Designing a nanobody against an Imm33-like protein

The target is an Imm33-like domain-containing protein from Agrobacterium vitis, or possibly one domain of it. Its site combines strands bearing aromatic and charged side chains with neighboring loops, helical segments and the end of the chain.

Target sequence: MELLEDGRFCLGVSKAVRVLEEQISLCKKFDANLSPPSFEQLAVISDGLWEGDAVKGVRYPSPPHMSGWWLITDRYDGNTKSLKTVHIRHVTYQRPEITKYISLPFGFRFSSQDDEVWFDEKVALDR

Starting nanobody: QVQLVESGGGLVQPGGSLRLSCAASGSNGSAYRTGWYRQAPGKQRELVAHIFSDILIYYADSVKGRFTISRDNAKNTVYLQMNSLKPEDTAVYYCNERNIYLEFFSRPGDDGYDSWGQGTQVTVSS

Folding the sequences together gives this model.
């Protein structure tokens, strides 16, 4: 993300700023701390993610190498072998429209089709 | 309907080892995440470890390096190998299976995609 000397953003920088603003706004709406994953952390994904399908996301408590995000579409067949792990940077690059959700803390869920967000105590609680 | 039976609990000295087993019936294990939780008297239940697939494994910080979770798909059984046990590990240990597929397609407020075992006591004492 870069800021031009005269205060204008280049095209790619402007998109990154808009995503960050959406993330902050969404976290504030739910009184939640902004919890951005790093680009190097992994997410679990199903088929359909790269094809642009609607995404259901759940953020589980996870070790430091994982973001905690599971990003699943209706193409998921229920088979563990069809799931893959990818770095967050690929998600933010390939699916920019869902990146507004990914800074929600552990325990949060979303549906991109319905633009719904909610906190799920079963996901958040390690108890 | 999945039924879970834990076994392998008992009394052990500090530094000892135990192996807990969670045998599932009515589950093929394909879409389920299996976890071990524990609850000491007067405390809240806490997650110990999860396994989904042989490579998607999580451990609580308090047990990393000492506990190992594994799955035998042929027996529909998940194991928790507990080494270097401490008095702080004393608790009832519960097995949980969660249907990940149903969870992802659930609506807010839905439940019924978890199954819990009856618990097995682990006591670490001199």
């Amino acid at each position: 993300m870069e800021l031009l000397e005269d205060g204008r953003f280049c095209l790619g920088v402007s998109k990154a700023v808009r995503v960050l603003e959406e993330q902050i706004s969404l976290c504030k709406k739910f009184d939640a701390n902004l919890s951005p994953p790093s680009f190097e952390q992994l997410a679990v994904i199903s088929d359909g993610l790269w094809e642009g399908d609607a995404v259901k996301g759940v953020r589980y408590p996870s070790p430091p190498h994982m973001s905690g995000w599971w990003l699943i579409t209706d193409r998921y067949d229920g088979n563990t072998k069809s799931l893959k792990t990818v770095h967050i940077r690929h998600v933010t690059y390939q699916r920019p429209e869902i990146t507004k959700y990914i800074s929600l803390p552990f325990g949060f869920r979303f549906s991109s089709q319905d633009d719904e967000v909610w906190f799920d105590e079963k996901v958040a609680l390690d108890r | 309907q999945v039924q879970l039976v834990e076994s392998g609990g008992g009394l052990v000295q500090p530094g000892g080892s135990l192996r807990l087993s969670c045998a599932a019936s009515g589950s093929n294990g394909s879409a389920y995440r299996t976890g071990w939780y524990r609850q000491a008297p007067g405390k809240q239940r806490e997650l110990v470890a999860h396994i989904f697939s042989d490579i998607l494994i999580y451990y609580a910080d308090s047990v990393k390096g000492r506990f190992t979770i594994s799955r035998d798909n042929a027996k529909n059984t998940v194991y928790l190998q507990m080494n270097s046990l401490k008095p702080e590990d004393t608790a009832v240990y519960y097995c949980n299976e969660r249907n990940i597929y149903l969870e992802f397609f659930s609506r807010p407020g839905d439940d019924g995609y978890d199954s819990w075992g009856q618990g097995t006591q682990v006591t670490v004492s001199s």

All structures and binding outcomes here are computed, with nothing measured. Residues are numbered sequentially along each chain, not by an antibody scheme. Each step is compared with the template, the best design so far.

1. What does E103D do in the binder's CDR3? It is predicted to be very harmful. Glu103 lies against the target's Tyr60, hydrogen bonds to it, and makes a backbone hydrogen bond to target Arg109. Aspartate keeps the charge but is one carbon shorter, and the model can no longer place the binder reliably. The template stays.

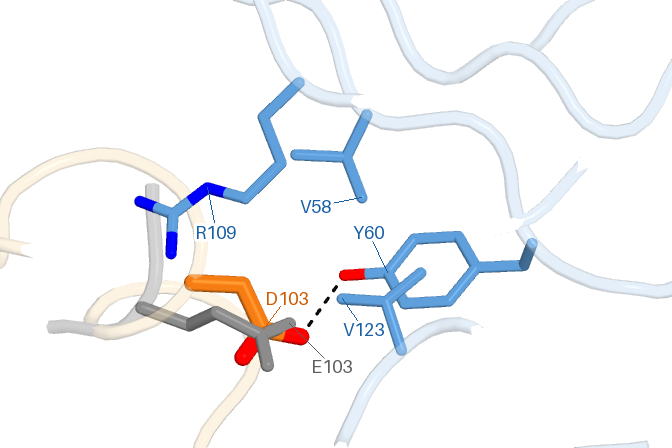
E103D near Tyr60 and Arg109, with the old side chain gray, the new one orange and target residues blue. These views use one predicted model apiece and draw its polar contacts as dashes; the text counts only contacts that most of the models share.

2. How does A31M+F52I fare? It ranks higher and becomes the template. In CDR1, Ala31 touches only target Gly78, while the longer methionine also reaches Tyr76 and Thr80. In CDR2, Ile52 keeps phenylalanine's contact with target Trp70 and trades Thr80 and Leu83 for Tyr60. Better nonpolar packing is a plausible reason, though neither change can be credited alone.

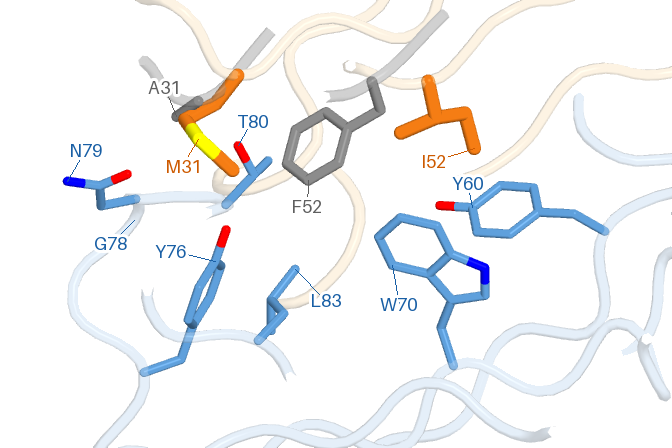
A31M+F52I among the target's Tyr60, Trp70, Tyr76, Gly78 and Thr80.

3. What follows from E103D+P108R? The pair is computed to be about neutral and is not kept. Asp103 retains the hydrogen bonds to target Tyr60 and Arg109 but loses the packing against Tyr60. Arg108 rests on target Trp118, as proline does. The shorter acid can evidently be accommodated in some settings.

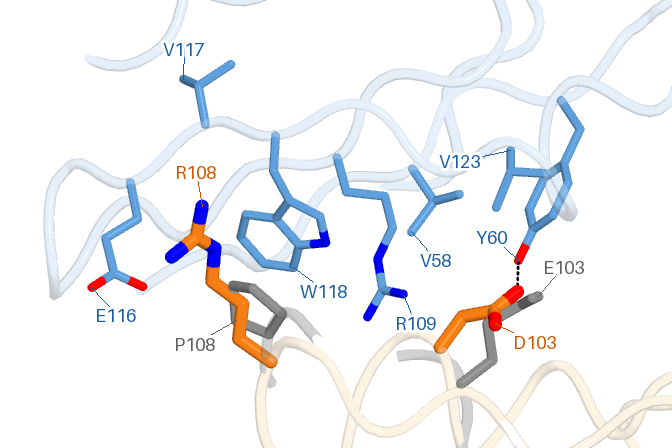
E103D+P108R with the target's Tyr60, Arg109, Glu116 and Trp118.

4. Where does L102R rank? It is superior by the score and joins the template. Neither leucine nor arginine at this CDR3 position touches the target consistently. Elsewhere, binder Ile100 gains contact with target Trp70, and binder Ser53 eases away from target Thr80. Any effect seems indirect, and the contacts leave it unexplained.

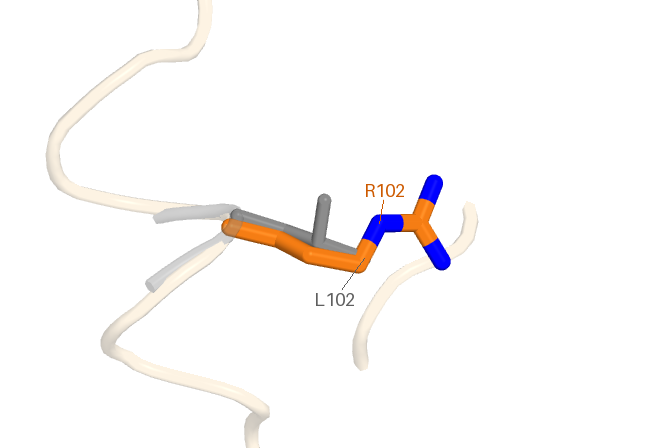
L102R, with no target residue near enough to be drawn.

5. What happens with F104M? It is predicted to be harmless but no improvement, so Phe104 stays. The ring sits against the target's Val58, Tyr60, Trp70 and Ile72. Methionine keeps all but Tyr60 and adds a backbone hydrogen bond to target Arg109, suggesting that a long, flexible nonpolar chain can serve on this patch.

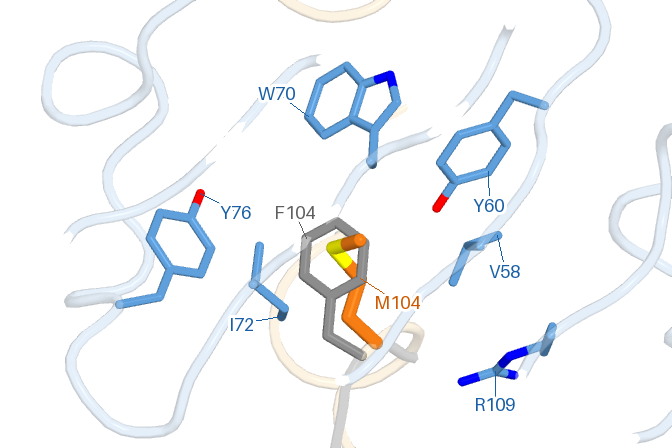
F104M beside the target's Val58, Tyr60, Trp70, Ile72 and Arg109.

6. How does E103D alone fare on the present template? It ranks far lower and is dropped. Glu103 still bonds to target Tyr60 and Arg109, whereas the aspartate variant has no dependable docking position. Lost reach may matter, but step 3 shows that its cost depends on the rest of the binder.

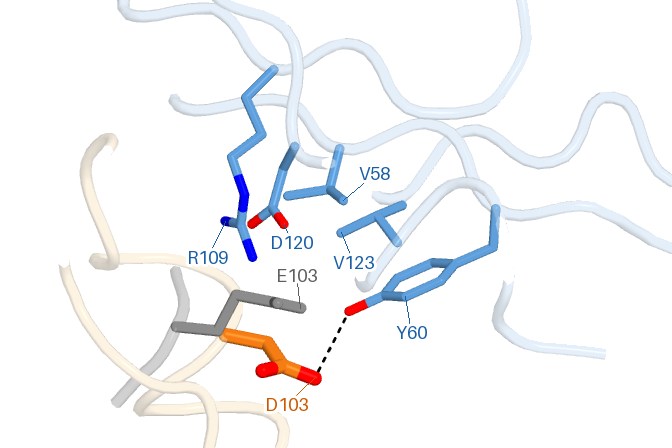
E103D with the target's Tyr60, Arg109 and Asp120.

7. What is the effect of I52L? The binder is much less likely to bind, by the model, and Ile52 stays. Isoleucine touches both Tyr60 and Trp70 of the target, while leucine keeps Trp70 but exchanges Tyr60 for Thr80. Binder Arg33 also loses its hydrogen bond to the backbone of target Lys122. Since the side chains are isomers, the position of the branch probably matters here.

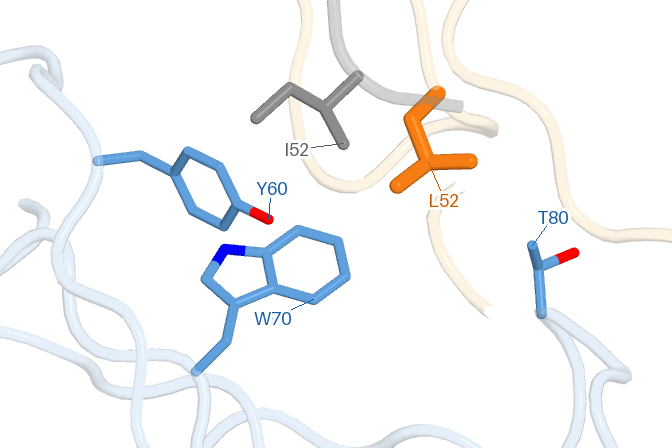
I52L beside the target's Tyr60, Trp70 and Thr80.

8. What comes of L56F+Y58F+F104Y? The set is computed to be strongly unfavorable and is discarded. In the template, Leu56 covers target Ser62, Pro63 and Met66, Tyr58 meets target Pro61 and Ser62, and Phe104 occupies the nonpolar patch. The variant yields no trustworthy complex, so the added bulk and the removed or added hydroxyls cannot be judged separately.

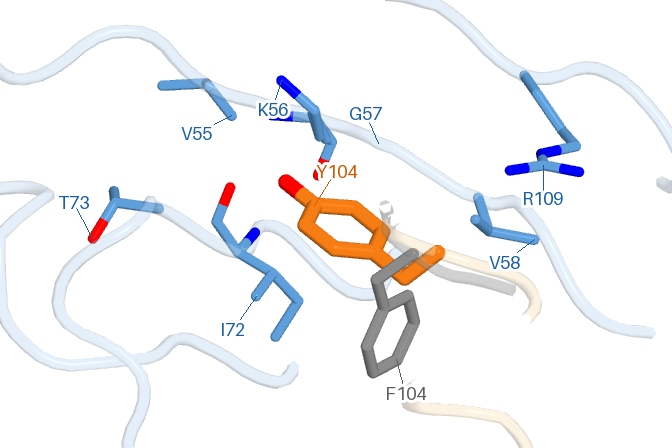
F104Y laid onto the template's pose, near the target's Lys56, Val58, Ile72 and Arg109.

9. How does S53E+E103D+D114E compare? It is predicted to be helpful, and all three changes enter the template. Glu53 settles against target Thr80, which serine only grazes. Asp103 keeps the bonds to target Tyr60 and Arg109, touches Val123, and is no longer close to the like charge of Asp120. Glu114 preserves the salt bridge to target Lys122. Added packing and reduced repulsion may contribute, but the credit cannot be divided.

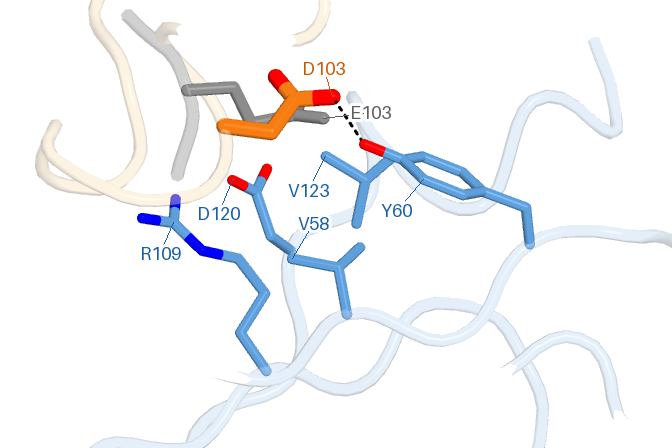
E103D amid the target's Tyr60, Arg109, Asp120 and Val123.

10. What does Y101T do? It is inferior by the score, so Tyr101 remains. That ring leans on the target's Tyr76, while threonine finds no lasting partner, probably because it is too short to replace an aromatic contact.

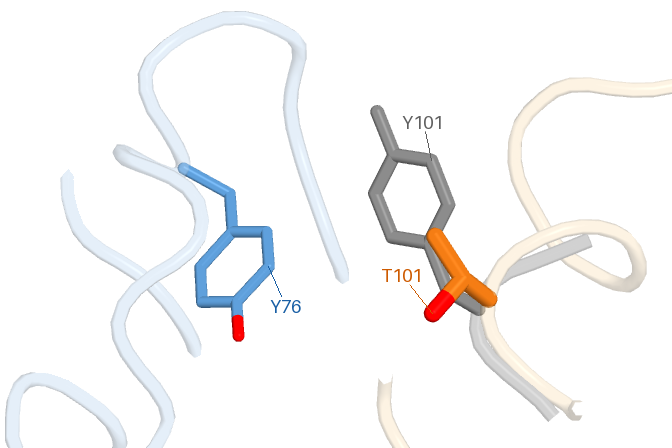
Y101T next to the target's Tyr76.

11. Where does F104V+S106Y rank? It falls far lower than the template and is set aside. Phe104 spans the target's Lys56, Val58, Trp70 and Ile72, and Ser106 makes a backbone hydrogen bond to target Arg109. The variant's placement is uncertain, so an underfilled patch at 104 and crowding at 106 are only possibilities.

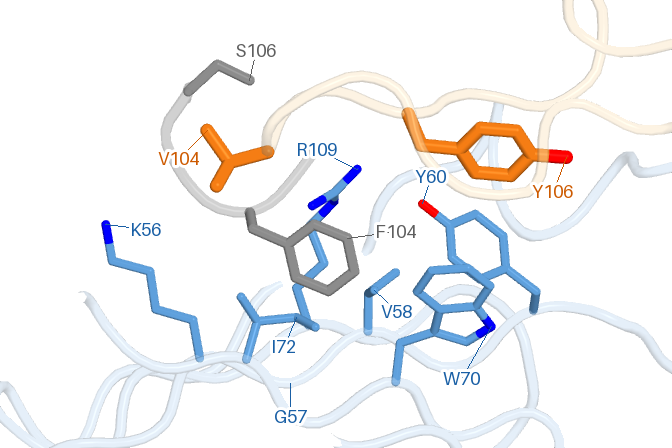
F104V+S106Y with the target's Lys56, Val58, Trp70, Ile72 and Arg109.

12. What results from I52Q+I55L+P108R? The combination is predicted to be very harmful and is not kept. Polar Gln52 holds target Trp70 but loses Tyr60, and binder residue 55 shifts from target Trp70 to Val44. Arg108 gains a salt bridge to target Glu116, which apparently cannot offset the loss of packing on those aromatic rings.

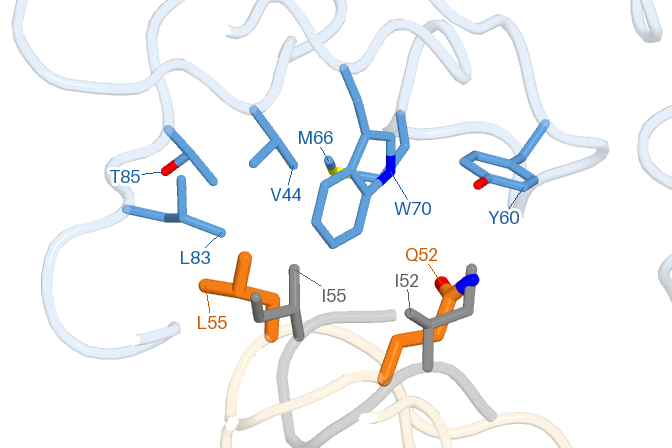
I52Q+I55L near the target's Val44, Tyr60 and Trp70.

13. How does D103T fare? By the score it is far inferior, and Asp103 stays. Aspartate bonds to target Tyr60 and Arg109 and touches Val123, while threonine leaves the model without a convincing complex. Losing a negative charge near that arginine is a possible cause.

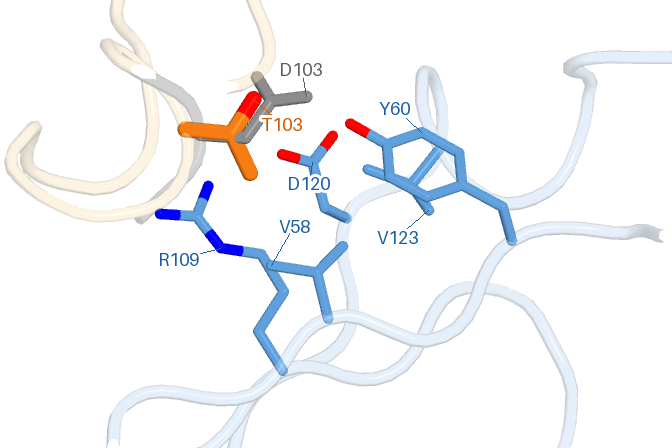
D103T beside the target's Tyr60, Arg109 and Val123.

14. What about E53S+F104L? The model makes this variant much less likely to bind, and the template stands. Ser53 still touches target Thr80 and adds a hydrogen bond to it. Leu104 keeps target Val58 and Ile72 but loses Lys56 and Trp70. Since the tolerated methionine of step 5 reaches Trp70, that loss may matter, though the two changes are not separated.

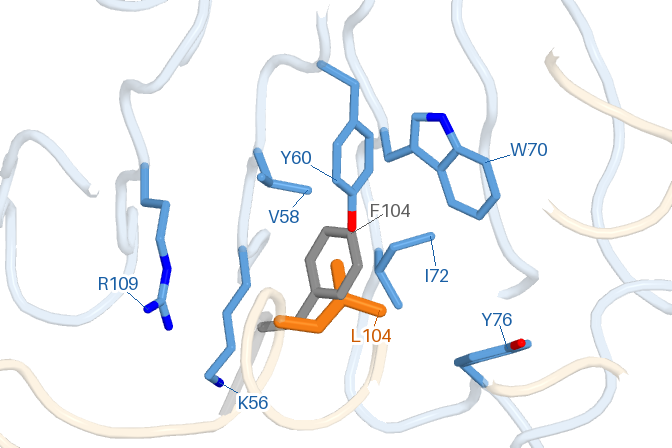
F104L among the target's Lys56, Val58, Trp70 and Ile72.

15. What does the charge reversal R98D bring? It is computed to be unfavorable, so Arg98 remains. Both side chains touch target Lys122, and aspartate adds a salt bridge to it. However, the binder's framework residues Tyr37 and Leu47 lose hydrogen bonds to the backbone of target Leu125 and Asp126, respectively, which may outweigh the new charge pair.

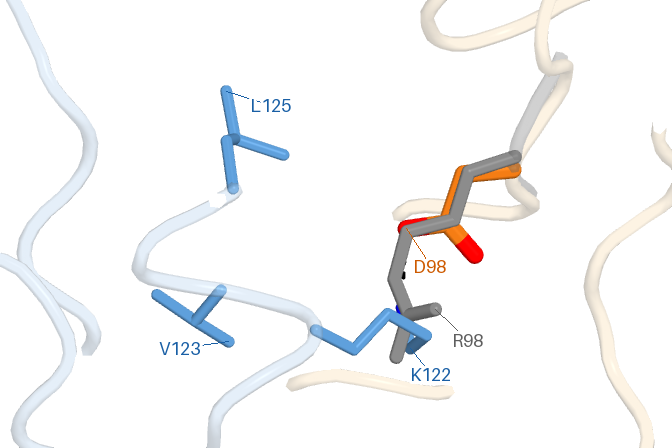
R98D with the target's Lys122, Val123 and Leu125.

16. How does I100L compare? It ranks far lower and is dropped. Either isomer contacts the target's Tyr60 and Trp70, so the local partners do not explain the result. Farther away, binder Arg33 and Tyr37 lose contacts with the target's tail, at Leu125 and Arg127, hinting at a shift in the whole binder.

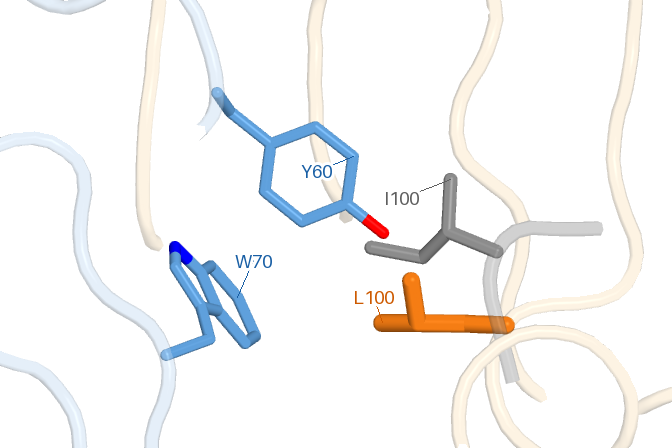
I100L beside the target's Tyr60 and Trp70.

17. What is the effect of R33I in CDR1? The binder is more likely to bind, by the model, and the change is carried forward. Arg33 touches target Leu125, whereas Ile33 lies against target Tyr60. Binder Arg45 also gains a backbone hydrogen bond with target Arg127. A compact nonpolar side chain may suit the tyrosine ring while letting the tail settle differently.

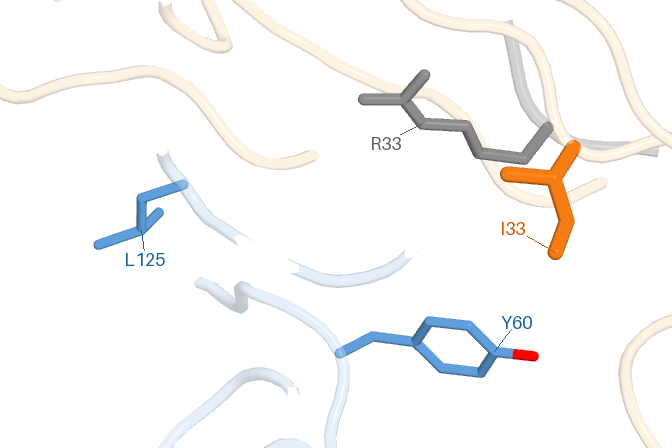
R33I with the target's Tyr60 and Leu125.

18. What happens with L56W? It is predicted to be harmful, and Leu56 stays. Leucine reaches the target's Ser62, Pro63, Met66 and Trp70. Tryptophan keeps only Trp70, which binder Ile55 now loses, so the large ring probably fits poorly beside this target loop.

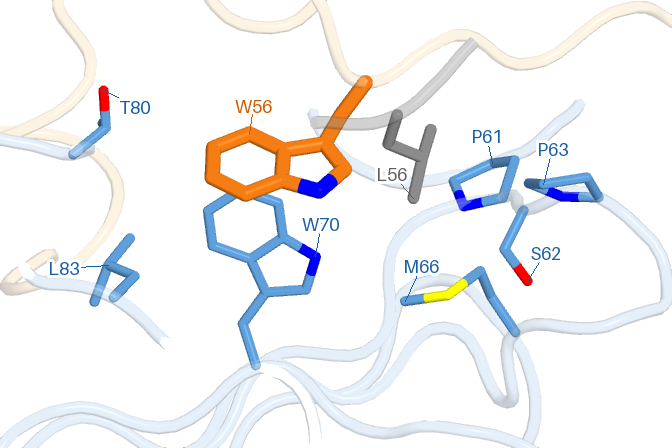
L56W near the target's Ser62, Pro63, Met66 and Trp70.

The best design comes from step 17 and carries A31M+R33I+F52I+S53E+L102R+E103D+D114E. It ranks far higher than the start, and its interface is predicted with confidence.

Final sequence: QVQLVESGGGLVQPGGSLRLSCAASGSNGSMYITGWYRQAPGKQRELVAHIIEDILIYYADSVKGRFTISRDNAKNTVYLQMNSLKPEDTAVYYCNERNIYRDFFSRPGDDGYESWGQGTQVTVSS

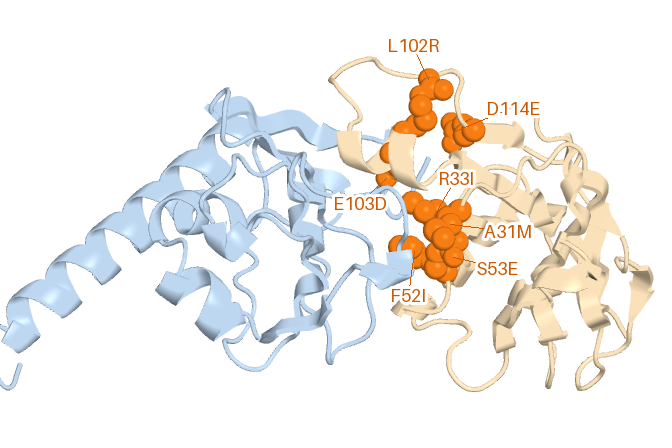
The whole final complex, with the target pale blue, the binder pale orange and side chains that differ from the start as orange spheres.

The predictions favor a binder that covers the target's Tyr60 and Trp70 with closely fitted nonpolar side chains: isoleucine at binder positions 33 and 52, leucine at 56, and phenylalanine at 104, where methionine is tolerated. They also prefer isoleucine at 100 and an aromatic ring at 101 against target Tyr76. Binder Met31 and Glu53, each introduced with other changes, meet target Thr80.

Among polar residues, the predictions favor an acid at binder position 103 facing target Tyr60 and Arg109, with aspartate accepted only alongside other changes. They prefer arginine at 98 and, for unclear reasons, at 102, and they appear to reward framework contact with the target's tail. They disfavor leucine at 52 or 100, tryptophan at 56, threonine at 101 or 103, and new salt bridges that come at the expense of existing packing or backbone hydrogen bonds.